The surface this nanobody covers on the KH-like domain of the GTPase Der from Flavobacterium johnsoniae combines exposed strands, bearing aromatic and methionine side chains, with a proline-containing loop and the domain's polar N-terminal stretch. All structures and outcomes here come from computation, not from experiment.

Target sequence: QRISTSKFNEYMLKVIEAYPPPAMKGKYVKIKYCMQLPTQTPQFVFFANLPQYVKEPYKRYLENKIRDNWDFAGVPIDIYIREK

Starting nanobody: QWQLVESGGGLVQAGGSLRLSCTASGFTFSTYNMGWYRQTAGNEREWVAFIYTTGIIVYADSVKGRFTISRDNAKNTVYLQMNSLKPEDTAVYYCAAWRDENNTPSHWGQGTPVTVSS

Predicted complex (target, then binder):
Amino acid sequence: QRISTSKFNEYMLKVIEAYPPPAMKGKYVKIKYCMQLPTQTPQFVFFANLPQYVKEPYKRYLENKIRDNWDFAGVPIDIYIREK
Amino acid sequence: QWQLVESGGGLVQAGGSLRLSCTASGFTFSTYNMGWYRQTAGNEREWVAFIYTTGIIVYADSVKGRFTISRDNAKNTVYLQMNSLKPEDTAVYYCAAWRDENNTPSHWGQGTPVTVSS
Repeated sequence: QRISTSKFNEYMLKVIEAYPPPAMKGKYVKIKYCMQLPTQTPQFVFFANLPQYVKEPYKRYLENKIRDNWDFAGVPIDIYIREK
Repeated sequence: QWQLVESGGGLVQAGGSLRLSCTASGFTFSTYNMGWYRQTAGNEREWVAFIYTTGIIVYADSVKGRFTISRDNAKNTVYLQMNSLKPEDTAVYYCAAWRDENNTPSHWGQGTPVTVSS
């Protein structure tokens, strides 16, 4: 399944706003933009100010929310966090 | 009829550099996102670097810090500057184009081979 950048941002930014990444070492982690990459398997990138602080439990949360709204049953999803 | 034509590939020693070019015709280049993929024999084609019409650039982890993607809309050309090349970068490199609505490449080049010898 292919998801437009606008539709993906519309949903996922609200998801992130409702439960933001945990603060790490007194610093707030912000994710302000995201998209699906044009790849054979579903791969997604989220742009953060401090990508090193977005840990596996939060990536799992993002994956679960992607699967809640779009059908990727039985398909592995890759999530990348990159610096804005 | 649209066309994407890659050039700049070849044989290079490890640690060397190459600059790939991909020139587009037959479609409105400035409205398309552009990207580079690569493929080795017996493996799936993997993404390398993307440059979006918005100016967003994304690199695969394996090339980040070594490769630079850029575009020149006046010349209908996307570039991949490949520095600090490793034997693992040996592949056929493909140029691709897409619009956001489908988020999948609609246009592919024929590929340009790159061999990095140790």

Numbering runs sequentially along each chain rather than by an antibody scheme. Every mutation is in the binder and is made on the running best, initially the starting design.

The first step, R99→T, scores level with the start. Although the position lies in CDR3, neither arginine nor threonine keeps in contact with the target, and the mutation is not kept.

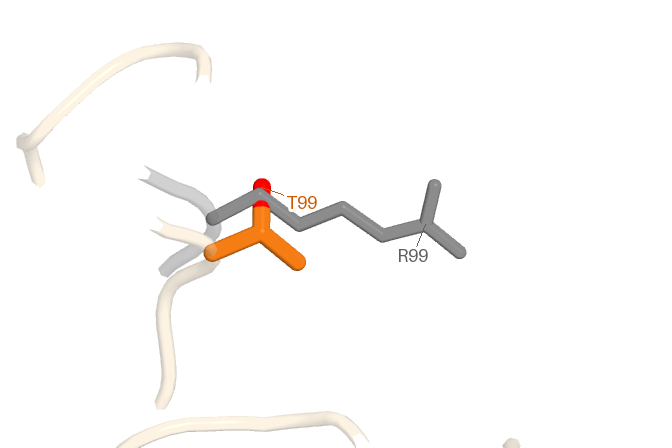
R99→T, old side chain gray and new orange, with no target residue (blue in other close-ups) near enough to draw. Only one of the repeated predictions is pictured each time, with dashes for its possible hydrogen bonds; some don't hold up in repeat predictions, and the text doesn't count them.

T53→I/N102→D/S106→T also leaves the prediction about unchanged and is set aside. Positions 53 in CDR2 and 106 in CDR3 make no lasting contact either way. Position 102 stops grazing target R2, and binder N103 loses its hydrogen bond to the backbone of target Q36, at no apparent net cost.

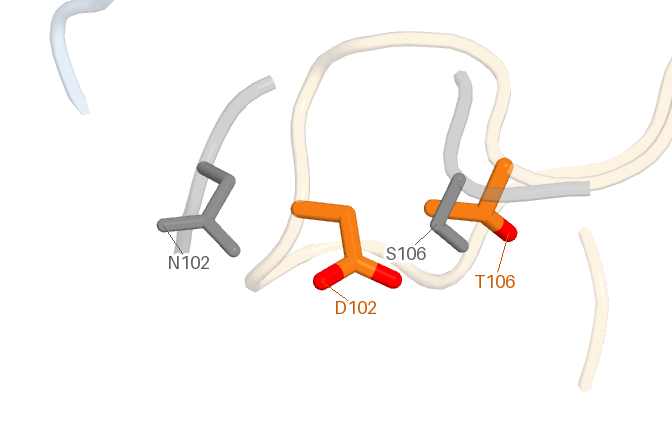
N102→D/S106→T, with no target residue near enough to draw.

F50→V/Y52→T/P105→L scores far below the start. In CDR2, F50 rests against target L37 and P38 and Y52 against target M35, while P105 in CDR3 also meets P38. The variant cannot be placed reliably. Shrinking two aromatic residues plausibly uncovers this hydrophobic patch, though the three effects cannot be separated.

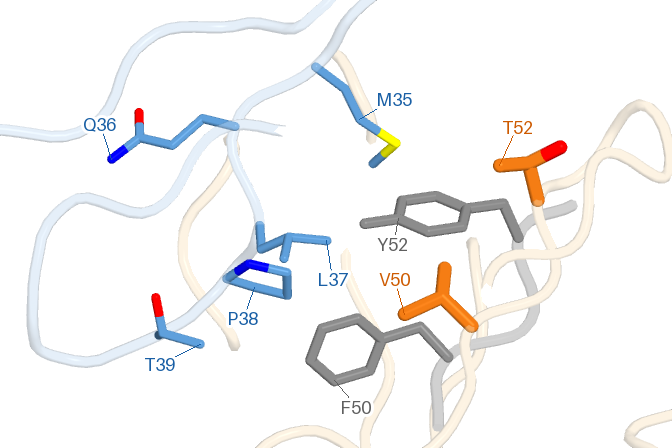
F50→V/Y52→T beside target M35, L37 and P38.

F50→V/N103→L/P105→S underperforms badly in silico, again with no dependable bound arrangement. The original N103, in CDR3, hydrogen-bonds to the backbone of target I3 and Q36, which a leucine side chain cannot do. Valine and serine also offer target P38 less nonpolar surface, so any of the three may contribute.

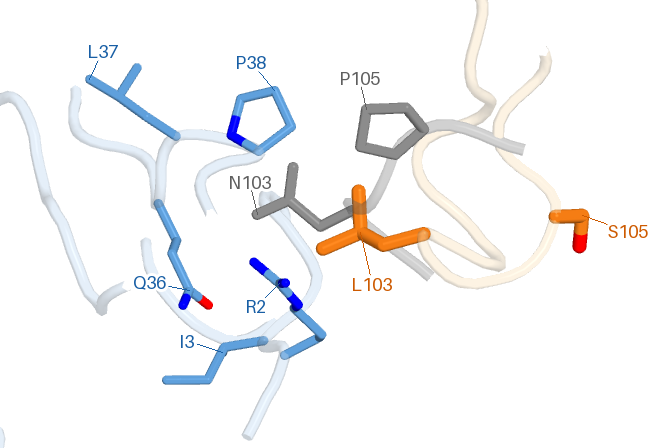
N103→L/P105→S laid onto the earlier design's pose, near target I3, Q36 and P38.

With I56→A, the design is expected to be a weaker binder. This CDR2 isoleucine lies across target Y33, M35 and F47 on the strands, whereas alanine only brushes F47. As a lone mutation, it suggests that this patch needs a hydrophobic side chain with enough reach.

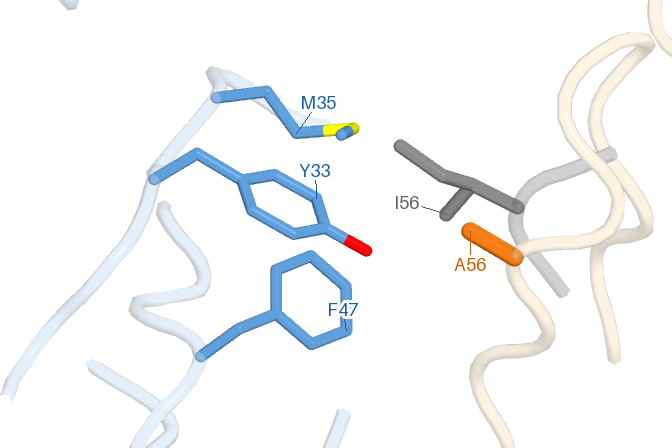
I56→A facing target Y33, M35 and F47.

F50→I/N103→L/T104→Y scores below the start. I50 keeps target P38 but loses L37. L103 gives up asparagine's hydrogen bonds, instead leaning on target R2 and bonding backbone to backbone with T39, while position 104 moves from target R2 to T39 and Q40. CDR3 appears to rearrange without making up the losses.

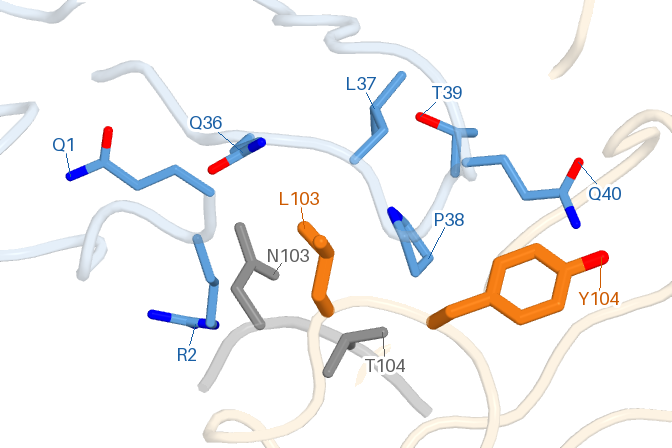
N103→L/T104→Y among target R2, Q36, T39 and Q40.

Y59→D makes no appreciable difference in silico and is not retained. This CDR2 residue hydrogen-bonds to target R82 through its backbone, which aspartate does equally well. The added negative charge forms no salt bridge with that arginine.

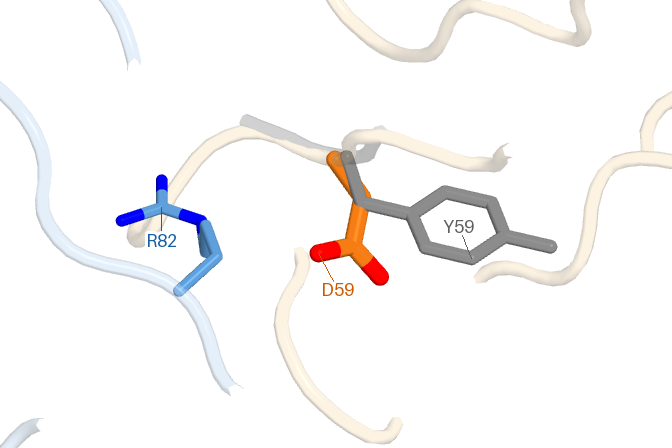
Y59→D next to target R82.

Y52→E is expected to give a much weaker binder, and no trustworthy complex emerges. Tyrosine lies against target M35, a common pairing of aromatic ring and methionine. Glutamate probably fits poorly because it brings a charge that prefers water to a nonpolar spot.

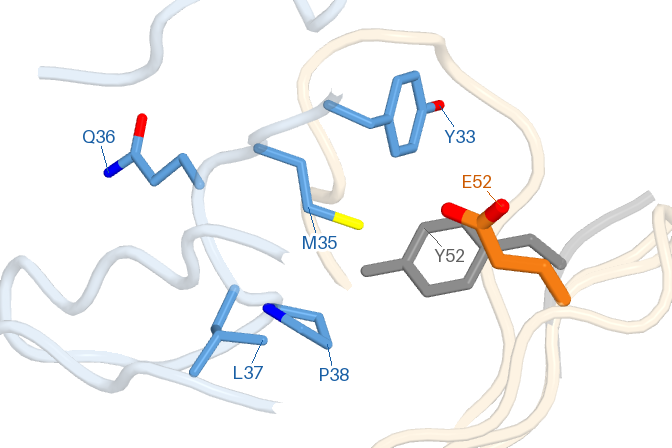
Y52→E near target Y33, M35 and L37.

Y52→M/N103→H/P105→L underperforms the start in silico. M52 still meets target M35 and L105 still meets target P38, but H103 trades the bonds to target I3 and Q36 for contacts with R2 and S4. Binder I56 also comes off target M35, and binder T104 off target R2. The cost may be spread across these shifts.

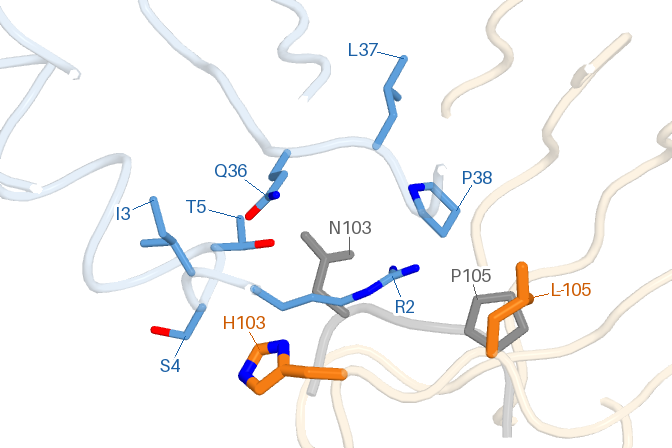
N103→H/P105→L with target R2, S4, Q36 and P38.

E101→D scores on a par with the start, which remains the running best. The shorter CDR3 side chain just reaches target S4. Binder N103 and T104 gain hydrogen bonds to target R2, while the former loses its bond to target Q36 and the latter its packing against R2, apparently an even exchange.

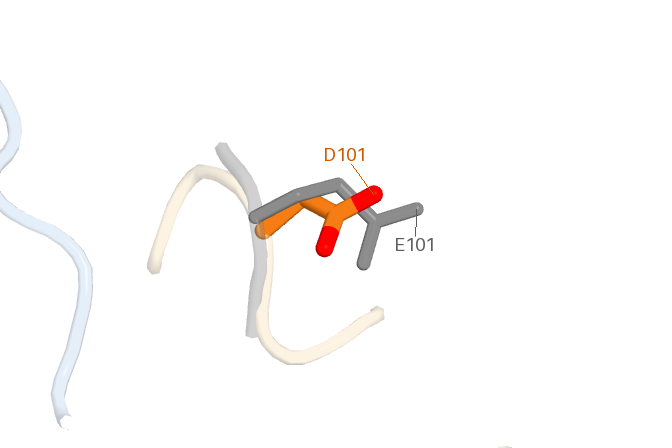
E101→D, with no target residue close enough to show.

Y52→I/V58→N/D100→H scores well below the start by a large margin, with no credible placement on the target. It removes the ring beside target M35, makes the CDR2 residue against target F47 polar, and alters a CDR3 residue that skims target S4 and T5. Poorer hydrophobic cover is a likely cause, but no mutation is isolated.

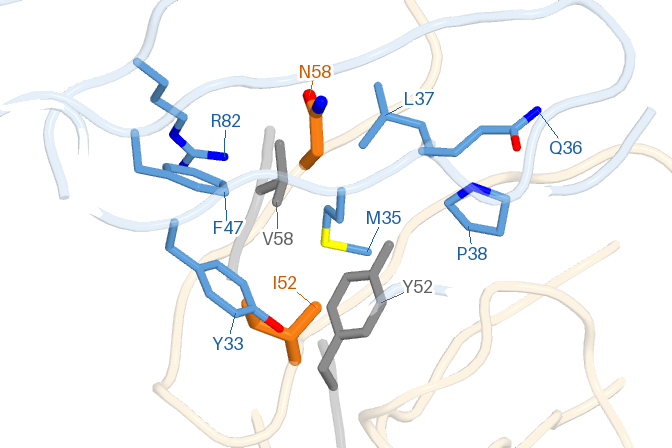
Y52→I/V58→N near target Y33, M35 and F47.

T54→N/P105→I outperforms the start in silico and becomes the running best. N54 in CDR2 edges up to target Y33, where threonine had no regular partner. I105 takes over proline's contact with target P38, and binder T104 stops packing against target R2. Isoleucine may fit better or free the loop's backbone, but these small contact changes do not settle the reason.

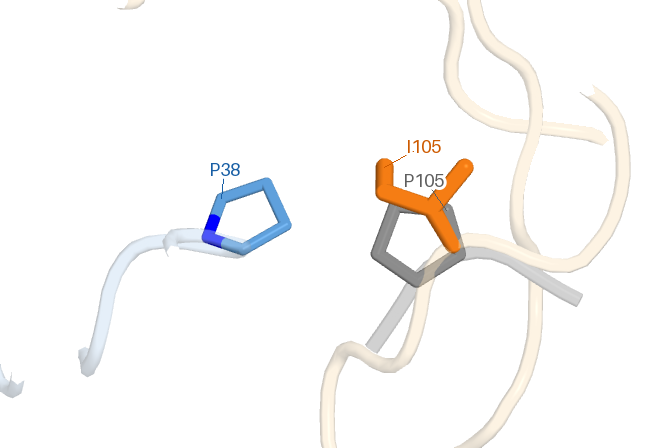
P105→I against target P38.

N102→T scores above the running best and is carried forward. Threonine itself only grazes target R2, where asparagine also skimmed I3 and S4. Nearby, binder D100 now settles against target T5 and hydrogen-bonds to it, including backbone to backbone, although binder N103 loses its bond to target Q36. The benefit seems indirect, perhaps through the shape of CDR3.

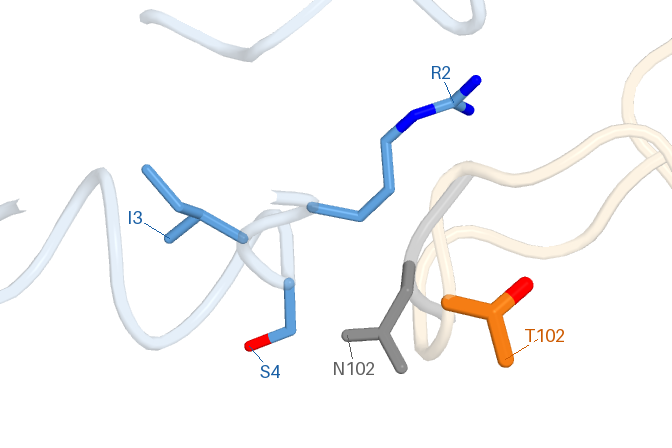
N102→T beside target R2, I3 and S4.

T104→W/I105→Y is expected to bind more weakly than the running best. Tryptophan replaces a hydrogen bond to target R2 with packing across R2, Q36, L37 and P38. Tyrosine bonds to the backbone of target P38 and Q40 and rests on T39. Yet binder D100 loses its hold on target T5, suggesting that the bulky pair displaces the rest of the loop.

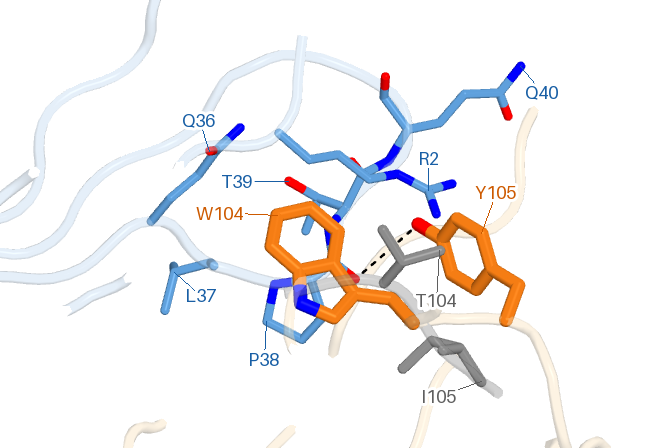
T104→W/I105→Y with target R2 and the stretch from Q36 to Q40.

T31→D/V58→L/T104→R outperforms the running best in silico and replaces it. D31 in CDR1 has no stable contact, L58 presents a larger hydrophobic group to target F47, and R104 lies along target R2 instead of hydrogen-bonding to it, despite their like charges. Binder E44 gains a bond to target Q40, and binder N103 regains target Q36. Meanwhile binder W47 loses target Q43 and Y80, and binder D100 loses part of its bonding to target T5. Which mutation brings the gain is unresolved.

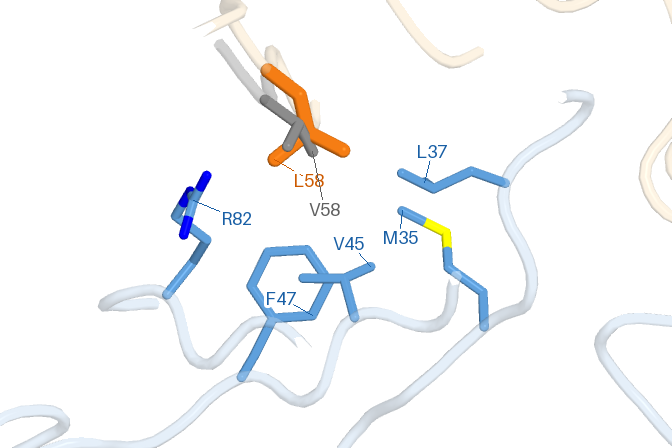
V58→L near target L37, V45 and F47.

D100→Y/N103→D scores far below the running best. Tyrosine abandons target T5. D103 stays with target R2 but loses asparagine's hydrogen bonds to T5 and the backbone of I3 and Q36, plausibly because aspartate's side chain cannot donate them. In the framework, E44 loses target Q40 while W47 regains target Q43. Either mutation, or both, could be responsible.

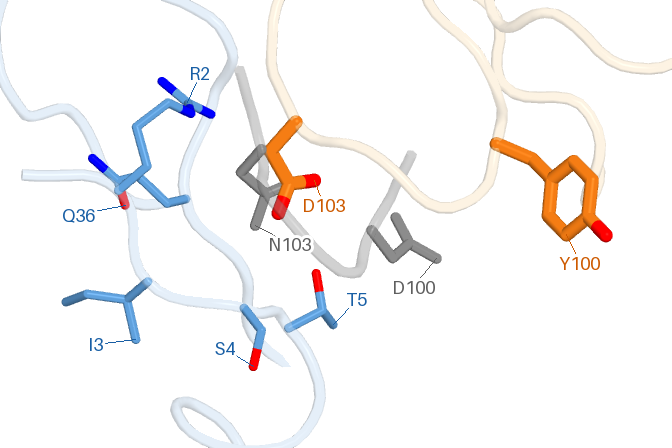
D100→Y/N103→D beside target R2, I3, T5 and Q36.

N54→I/T102→D underperforms the running best heavily in silico. N54, which by now hydrogen-bonds to target Y33, gives way to purely nonpolar contact with it, and D102 only brushes target R2. Binder E44 loses its bond to target Q40, and binder N103 its bond to target T5. Aspartate at 102 was tolerated in an earlier combination, so losing threonine or the Y33 bond may matter more than adding charge.

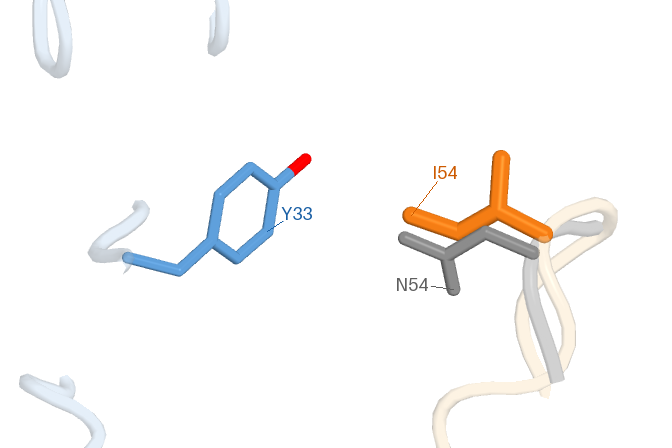
N54→I against target Y33.

The best design overall carries T31→D/T54→N/V58→L/N102→T/T104→R/P105→I. It scores far above the start, and its interface is predicted with confidence.

Final sequence: QWQLVESGGGLVQAGGSLRLSCTASGFTFSDYNMGWYRQTAGNEREWVAFIYTNGIILYADSVKGRFTISRDNAKNTVYLQMNSLKPEDTAVYYCAAWRDETNRISHWGQGTPVTVSS

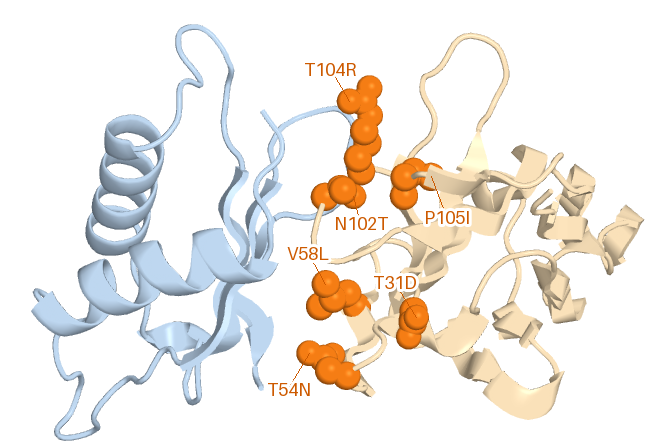
The whole final complex, target pale blue and binder pale orange, with side chains that differ from the start as orange spheres.

The predictions favor a binder that covers the target's hydrophobic center: aromatic F50 on target L37 and P38, aromatic Y52 on target M35, and sizeable aliphatic residues at 56 and 58 around target F47. Binder W98 and I105 also flank target P38. The framework contributes too, though it was never varied, with Y37 bonding to the backbone of target P38, W47 covering target L37 and T39, and D61 pairing with target R82.

At the edges, they favor hydrogen bonding: N54 to target Y33, D100 to target T5, and N103 to the backbone of target I3 and Q36, with threonine at 102 apparently supporting the loop. They disfavor glutamate at 52 and trimming 56 to alanine. On the less direct evidence of combined mutations, they also disfavor shrinking F50, making 58 polar, replacing D100 or N103, and crowding 104 and 105 with large aromatic rings.